# Fitting a minibinder to an AbrB/MazE/SpoVT family protein

A leucine on a helix near the target's C-terminus sits amid hydrophobic side chains from the starting design, a helical minibinder of 68 residues. The target is an AbrB/MazE/SpoVT family DNA-binding domain-containing protein from Oscillibacter, possibly a single domain of it. All structures and binding outcomes here are computed, and none is measured.

Target: MSMRRRISPEGRINIGNDARGEPLAGKVSISGSVHGILISPYQLGDEARPDCKVTVWESGQRLVLPLQFRQKAGLIAGDTVDVLFREDGGILLVKATNICALCGEQTEDMLEMPNGRLVCPRCRRILCADEP

Starting design: QENLVEQFRKKMLSEGGLSRSSFKKMAKSFSKEMEKKGVDPDDVYEFKDIYEDGMMLYSLHEAAKKKQ

Computed backbone of the complex, before any changes:
């Protein structure tokens, strides 16, 4: 089952300790590209690299995603990302599309609301069905 | 453990025949529970977005019914 998470207004993301895993407990290296944001296990010397930012991901805490990488990846507050787990223990965050604003499911035939967010047919039926 | 936002989504999806009034009552109940439990501010913000989006959908639905 795929994991999806929403980016907070402050640019944070909640992955949870169990899903994060041991390689990302403590220091992590965060980098970005047009394709997404990569959270990697810390490697000695990463602090000196200009293409990443080292931070401490404490137990029970949300991870702050640096603005420079969010901007490069086209991610803004309220966007949903797919959380892809890599073999090295790293995490790749990729912007998810066609996500229902109400249920969070990825689906087709969406209604676009005036605020630009999408609502799936199921949520439309559930919320707007006439009662018998 | 499911957070309150996910619990609200599940309850919303499990009910048939929702209305603006019942959706609003359900949202108010979860809002009070969130305040009582001291949940993460980011979850409160996500919940408010869901509520605003639901209310917007009801307004669109009501407007569409008047055109029929």
């Amino acid at each position: 089952m795929s994991m999806r998470r929403r980016i907070s207004p402050e640019g944070r993301i909640n992955i949870g300790n169990d899903a994060r895993g041991e390689p990302l407990a403590g220091k992590v290296s965060i980098s970005g590209s047009v394709h997404g944001i990569l959270i990697s296990p810390y490697q000695l010397g990463d602090e000196a690299r200009p293409d990443c930012k080292v931070t401490v991901w404490e137990s029970g805490q949300r991870l702050v995603l640096p603005l420079q990488f969010r901007q490069k990846a086209g991610l803004i507050a309220g966007d949903t990302v797919d959380v892809l787990f890599r073999e090295d223990g790293g995490i790749l965050l990729v912007k998810a599309t066609n996500i229902c604003a109400l249920c969070g499911e990825q689906t087709e035939d969406m209604l676009e609301m005036p605020n630009g967010r999408l609502v799936c047919p199921r949520c439309r039926r559930i919320l707007c069905a006439d009662e018998p | 453990q499911e957070n309150l936002v996910e619990q609200f989504r599940k309850k919303m999806l499990s009910e048939g025949g929702l209305s603006r009034s019942s959706f609003k009552k359900m949202a108010k109940s979860f809002s009070k529970e969130m305040e009582k439990k001291g949940v993460d501010p980011d979850d409160v913000y996500e919940f408010k977005d869901i509520y605003e989006d639901g209310m917007m959908l009801y307004s669109l639905h009501e407007a569409a019914k008047k055109k029929q």

Each candidate carries substitutions in the binder and is compared with the working design, the best so far.

## 1. Positions 9 and 65

Arginine 9 to asparagine, with lysine 65 to alanine, is computed to be very unfavorable. In helix 1, Arg9 hydrogen-bonds to the backbone of target Leu102, while Lys65 in helix 3 forms a salt bridge with target Asp130. The shorter, uncharged replacements may forfeit both links, but no reliable complex emerges.

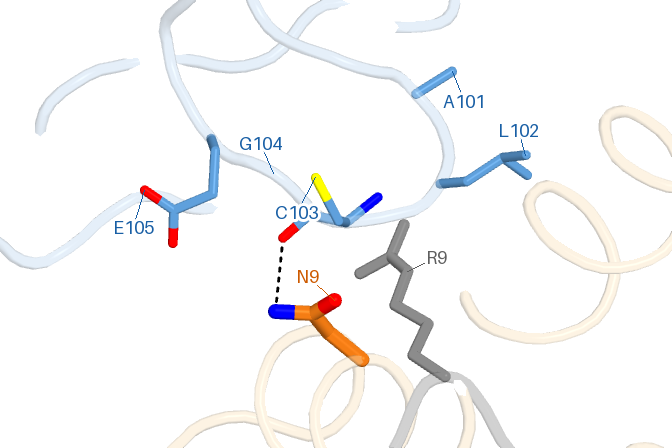
Arginine 9 to asparagine near target Leu102 and Cys103, with the old side chain gray, the new one orange and target residues blue. Each close-up shows one of several predicted models, with close polar atoms joined by dashes; the description keeps to bonds found in a majority of the models.

## 2. Positions 9 and 46

For arginine 9 to histidine and glutamate 46 to proline, the predicted effect is strongly negative. The binder's placement becomes uncertain. Histidine lacks arginine's reach, and proline may distort helix 3 where Glu46 meets target Arg6.

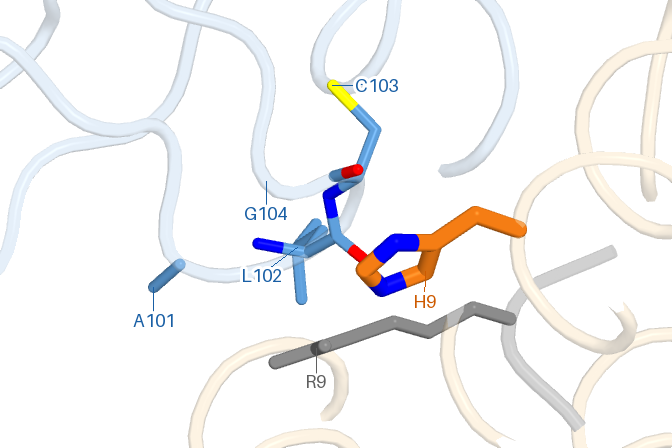
Arginine 9 to histidine near target Leu102 and Cys103.

## 3. Positions 13 and 45

Leucine 13 to phenylalanine, with tyrosine 45 to proline, comes out far behind in the prediction, without a dependable binding arrangement. Leu13 in helix 1 rests against target Cys103 and Ile126, where a ring might be crowded. Proline in helix 3 removes the aromatic side chain that meets target Pro9.

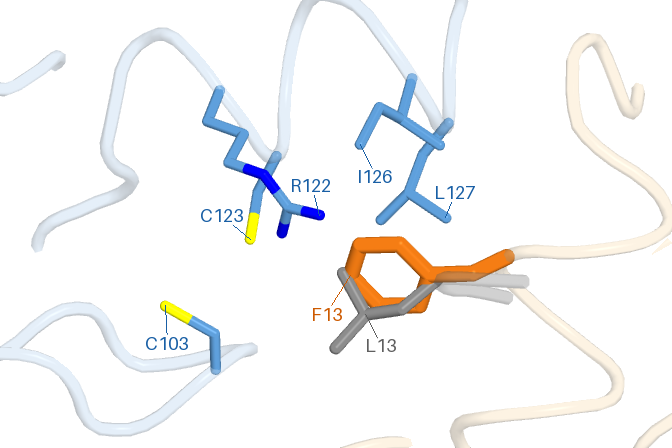
Leucine 13 to phenylalanine near target Cys103 and Ile126.

## 4. Position 13

Leucine 13 to proline is predicted to be roughly neutral and is not kept. Proline still touches target Ile126 but leaves Cys103, and binder Met12 loses target Leu102 and Leu127. New contacts may compensate: binder Ile50 reaches target Leu102, and the binder's Gly17 backbone hydrogen-bonds to target Glu131.

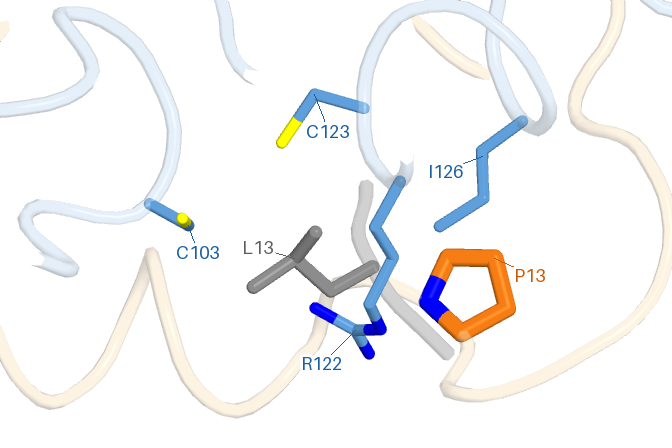
Leucine 13 to proline near target Cys103 and Ile126.

## 5. Positions 40 and 54

Aspartate 40 to methionine, with glycine 54 to tyrosine, is computed to be unfavorable. Loop residue 40 loses its charge and its contact with target Arg62. Tyr54 in helix 3 reaches target Leu127, which glycine only grazes, but binder Leu18 loses its packing against target Ile126 and Leu127, perhaps displaced by the ring.

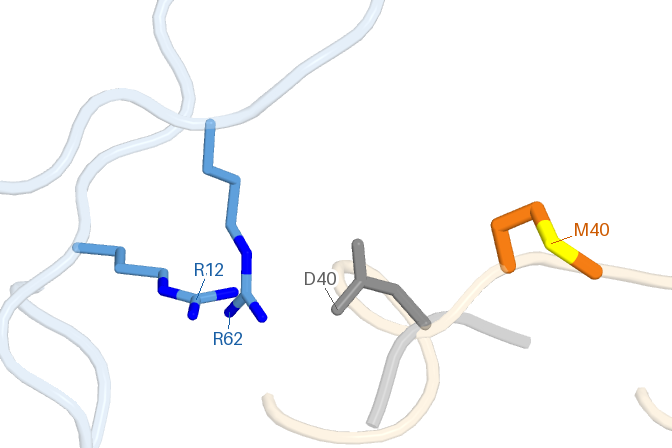
Aspartate 40 to methionine near target Arg12 and Arg62.

## 6. Positions 9 and 57

Arginine 9 to histidine, paired with leucine 57 to isoleucine, is predicted to be very harmful. His9 keeps target Cys103 but loses the hydrogen bond to Leu102. In helix 3, the β-branched Ile57 retains target Leu127 while trading Arg124 and Cys128 for Met113 and Val119. Either change could be responsible.

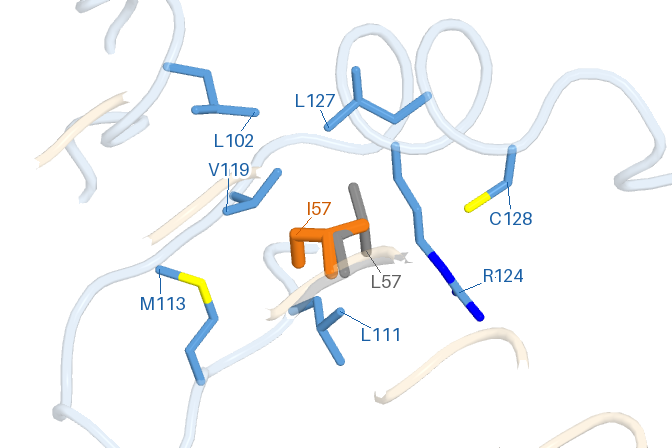
Leucine 57 to isoleucine among target Met113, Val119, Arg124, Leu127 and Cys128.

## 7. Positions 40 and 53

With aspartate 40 to glutamate and aspartate 53 to tryptophan, the predicted effect is strongly negative. No trustworthy complex is found. Glutamate preserves the charge near target Arg62, so suspicion falls on tryptophan, which puts bulk in helix 3 where Asp53 bonds to target Asn115 and Arg117.

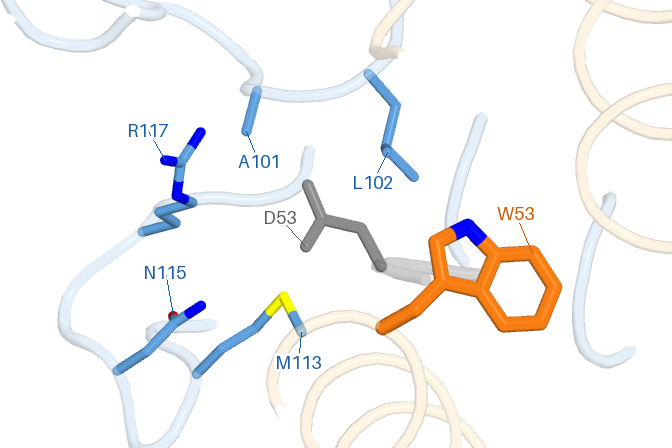
Aspartate 53 to tryptophan near target Met113, Asn115 and Arg117.

## 8. Position 45

Tyrosine 45 to tryptophan is computed to be favorable and enters the working design. Tyrosine meets only target Pro9, whereas tryptophan also covers Arg6, Ile7, Ser8 and Gly78. The broader ring probably buries more of this strand-and-loop surface, outweighing binder Leu18's lost packing against target Ile126.

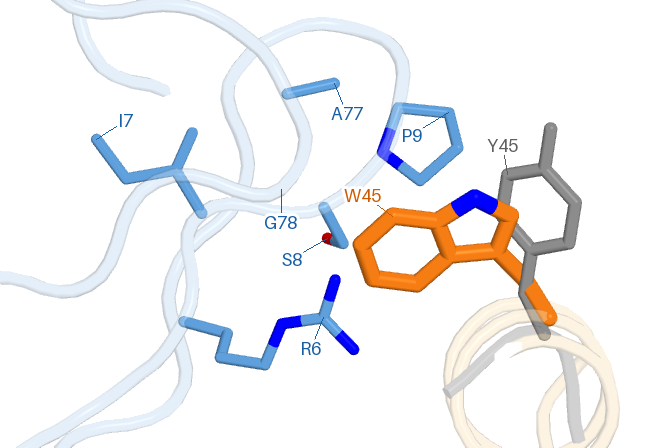
Tyrosine 45 to tryptophan beside target Arg6, Ile7, Ser8, Pro9 and Gly78.

## 9. Positions 57 and 61

Leucine 57 to arginine, with histidine 61 to leucine, is predicted to be very harmful, leaving the binder's position unresolved. Arginine brings charge to a largely nonpolar contact with target Leu127 and Cys128. One helical turn along, leucine cannot make His61's hydrogen bonds to target Asp130 and the Cys128 backbone.

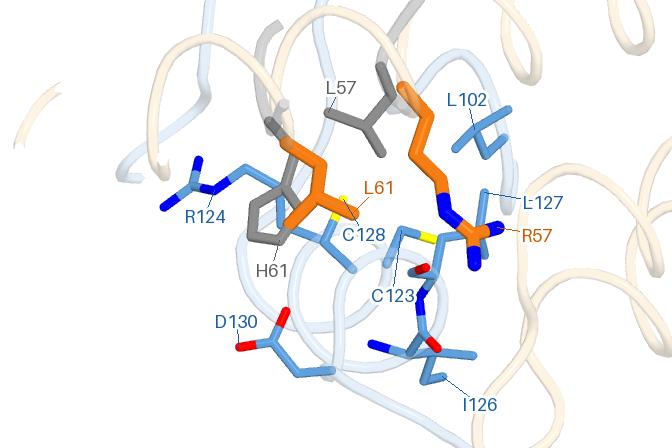
Leucine 57 to arginine and histidine 61 to leucine, overlaid on the earlier design's pose near target Leu127, Cys128 and Asp130.

## 10. Positions 15 and 17

Glutamate 15 to glutamine, with glycine 17 to serine, comes out ahead in the prediction, and both are carried forward. These loop residues only skim target Ile126, and Gly17's backbone hydrogen bond to it disappears. Binder Leu13 shifts from target Ile126 to Arg122, gaining a backbone hydrogen bond, while binder Tyr58 loses its bond to target Leu127. The contacts do not clearly explain the gain.

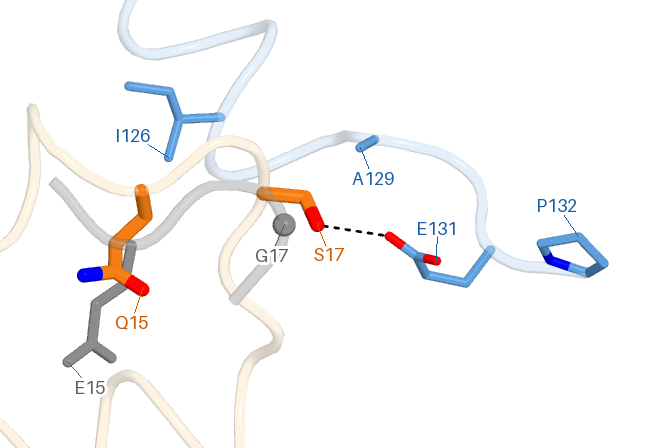
Glutamate 15 to glutamine and glycine 17 to serine near target Ile126 and Ala129.

## 11. Positions 53 and 56

For aspartate 53 to asparagine and methionine 56 to isoleucine, the predicted effect is positive, and both join the working design. Asn53 keeps target Ala101, Met113 and the hydrogen bond to Asn115, but gives up the Arg117 salt bridge. Ile56, also in helix 3, keeps target Met113 and Asn115 but leaves Pro114. A neutral amide may be easier to bury here than a carboxylate, though neither substitution is tested alone.

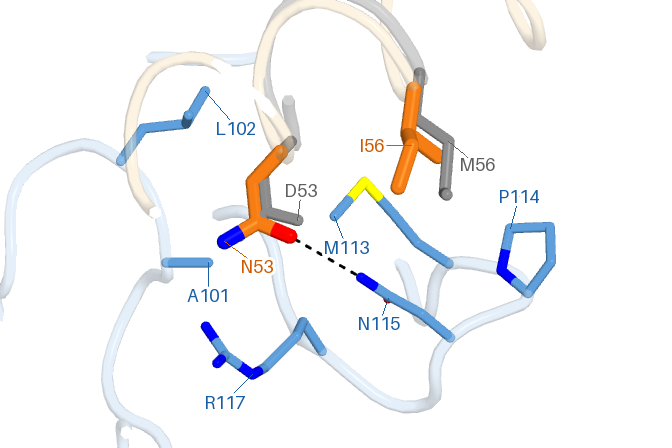
Aspartate 53 to asparagine and methionine 56 to isoleucine near target Met113, Asn115 and Arg117.

## 12. Position 13

Leucine 13 to proline, on this newer background, is computed to be unfavorable. Proline exchanges target Cys103 and Arg122 for Ile126, and binder Met12 again loses target Leu102 and Leu127. Leucine may have more to lose than in candidate 4, since it now engages Arg122.

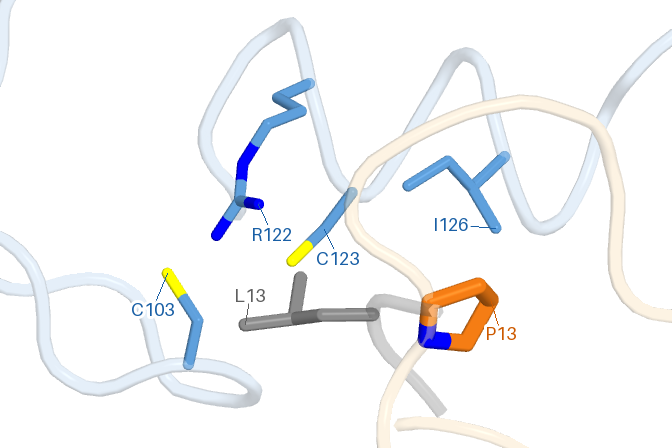
Leucine 13 to proline near target Cys103, Arg122 and Ile126.

## 13. Positions 52 and 56

Glutamate 52 to lysine, with isoleucine 56 to methionine, is predicted to be harmless but no improvement, so neither stays. Position 52 in helix 3 has no lasting target contact with either charge. Methionine meets target Met113 and Asn115 just as isoleucine does.

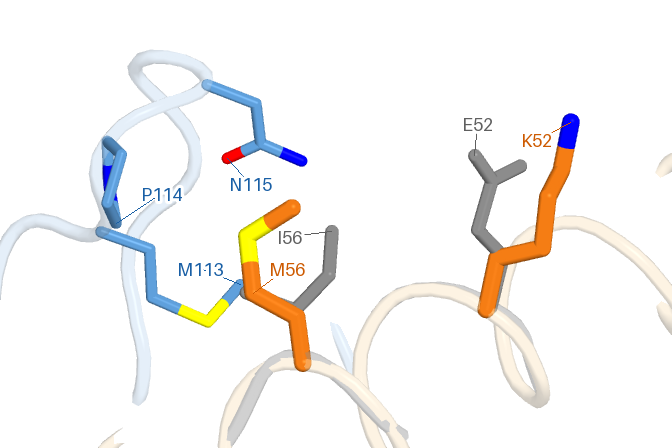
Isoleucine 56 to methionine and glutamate 52 to lysine, with target Met113, Pro114 and Asn115.

## 14. Positions 41 and 56

Proline 41 to glutamate, with isoleucine 56 to methionine, comes out level in the prediction and is set aside. At the start of helix 3, where proline makes no consistent contact, Glu41 forms a salt bridge with target Arg12 but approaches Glu10, so attraction and repulsion may cancel. Met56 regains target Pro114.

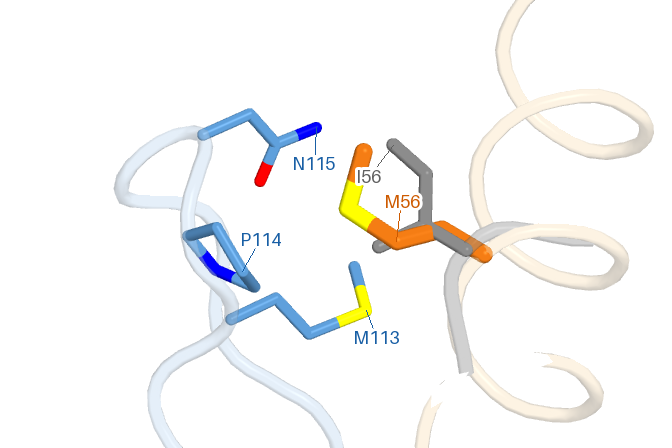
Isoleucine 56 to methionine beside target Met113, Pro114 and Asn115.

## 15. Positions 15 and 58

The predicted effect of glutamine 15 to lysine and tyrosine 58 to isoleucine is negligible, and the working design stands. Position 15 stays peripheral, and Ile58 in helix 3 touches target Leu127 as tyrosine does. Binder Leu18 and Phe23 gain contact with that leucine while binder Met12 loses it, suggesting an even exchange of hydrophobic packing.

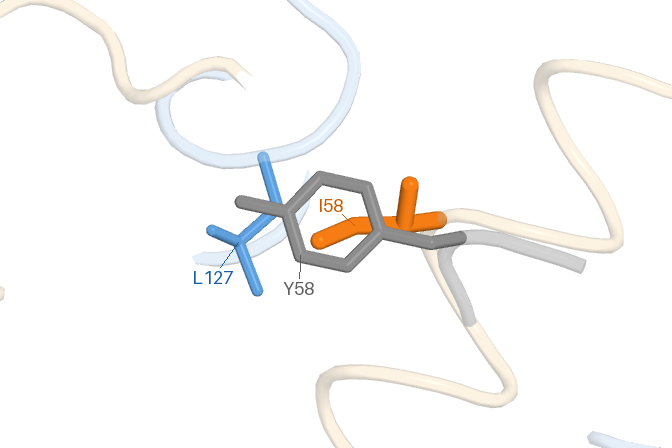
Tyrosine 58 to isoleucine beside target Leu127.

## 16. Positions 42 and 56

Aspartate 42 to glycine, with isoleucine 56 to threonine, is predicted to be harmful and is dropped. Glycine removes salt bridges from helix 3 to target Arg12 and Arg62 and may loosen the helix. The smaller, more polar Thr56 keeps target Met113 but loses Asn115. Both losses could contribute.

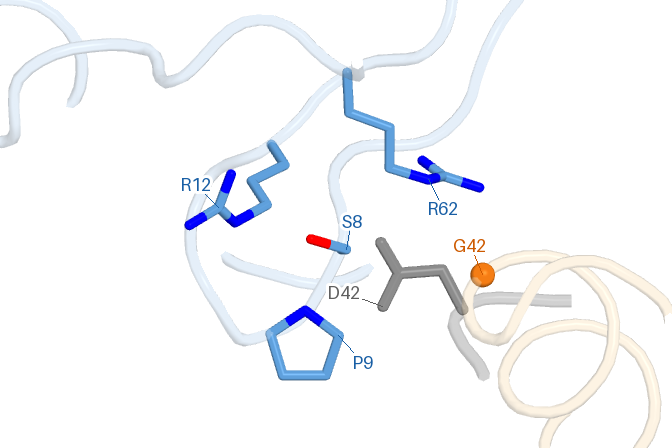
Aspartate 42 to glycine near target Ser8, Arg12 and Arg62.

## What the predictions favor

The best design is candidate 11, which carries Gln15, Ser17, Trp45, Asn53 and Ile56. It comes out far ahead of the start in the prediction, with a confidently modelled interface.

Final design: QENLVEQFRKKMLSQGSLSRSSFKKMAKSFSKEMEKKGVDPDDVWEFKDIYENGMILYSLHEAAKKKQ

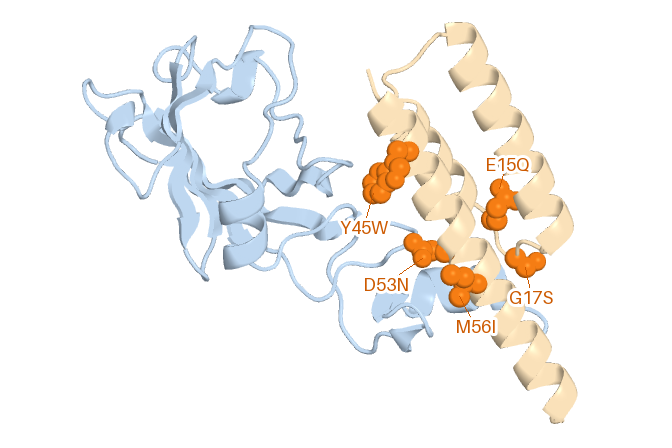
The final complex, with the target pale blue, the binder pale orange and side chains that differ from the start as orange spheres.

Binder helix 3 carries most of the interface. The predictions favor tryptophan at 45 against target Ser8, Pro9 and Gly78, the only gain traced to a single substitution. Around it, the binder's acidic residues at 40, 42, 43, 46 and 49 meet target Arg6, Arg12, Arg62 and Arg117.

Target Leu102, Met113 and Leu127 call for hydrophobic partners: binder Met12, Ile50, Leu57, isoleucine or methionine at 56, and tyrosine or apparently isoleucine at 58. Binder Leu13 covers target Cys103 and Arg122. The favored polar anchors are binder Arg9 to the target's Leu102 backbone, a compact Asn53 to target Asn115, and binder His61 and Lys65 to target Asp130.

The predictions argue against proline at binder position 13 in the final background. More tentatively, because these substitutions come in pairs, they discourage replacing Arg9 or Leu57, removing the acids at 40 or 42, adding bulk at 53 or 54, and placing proline at 45 or 46.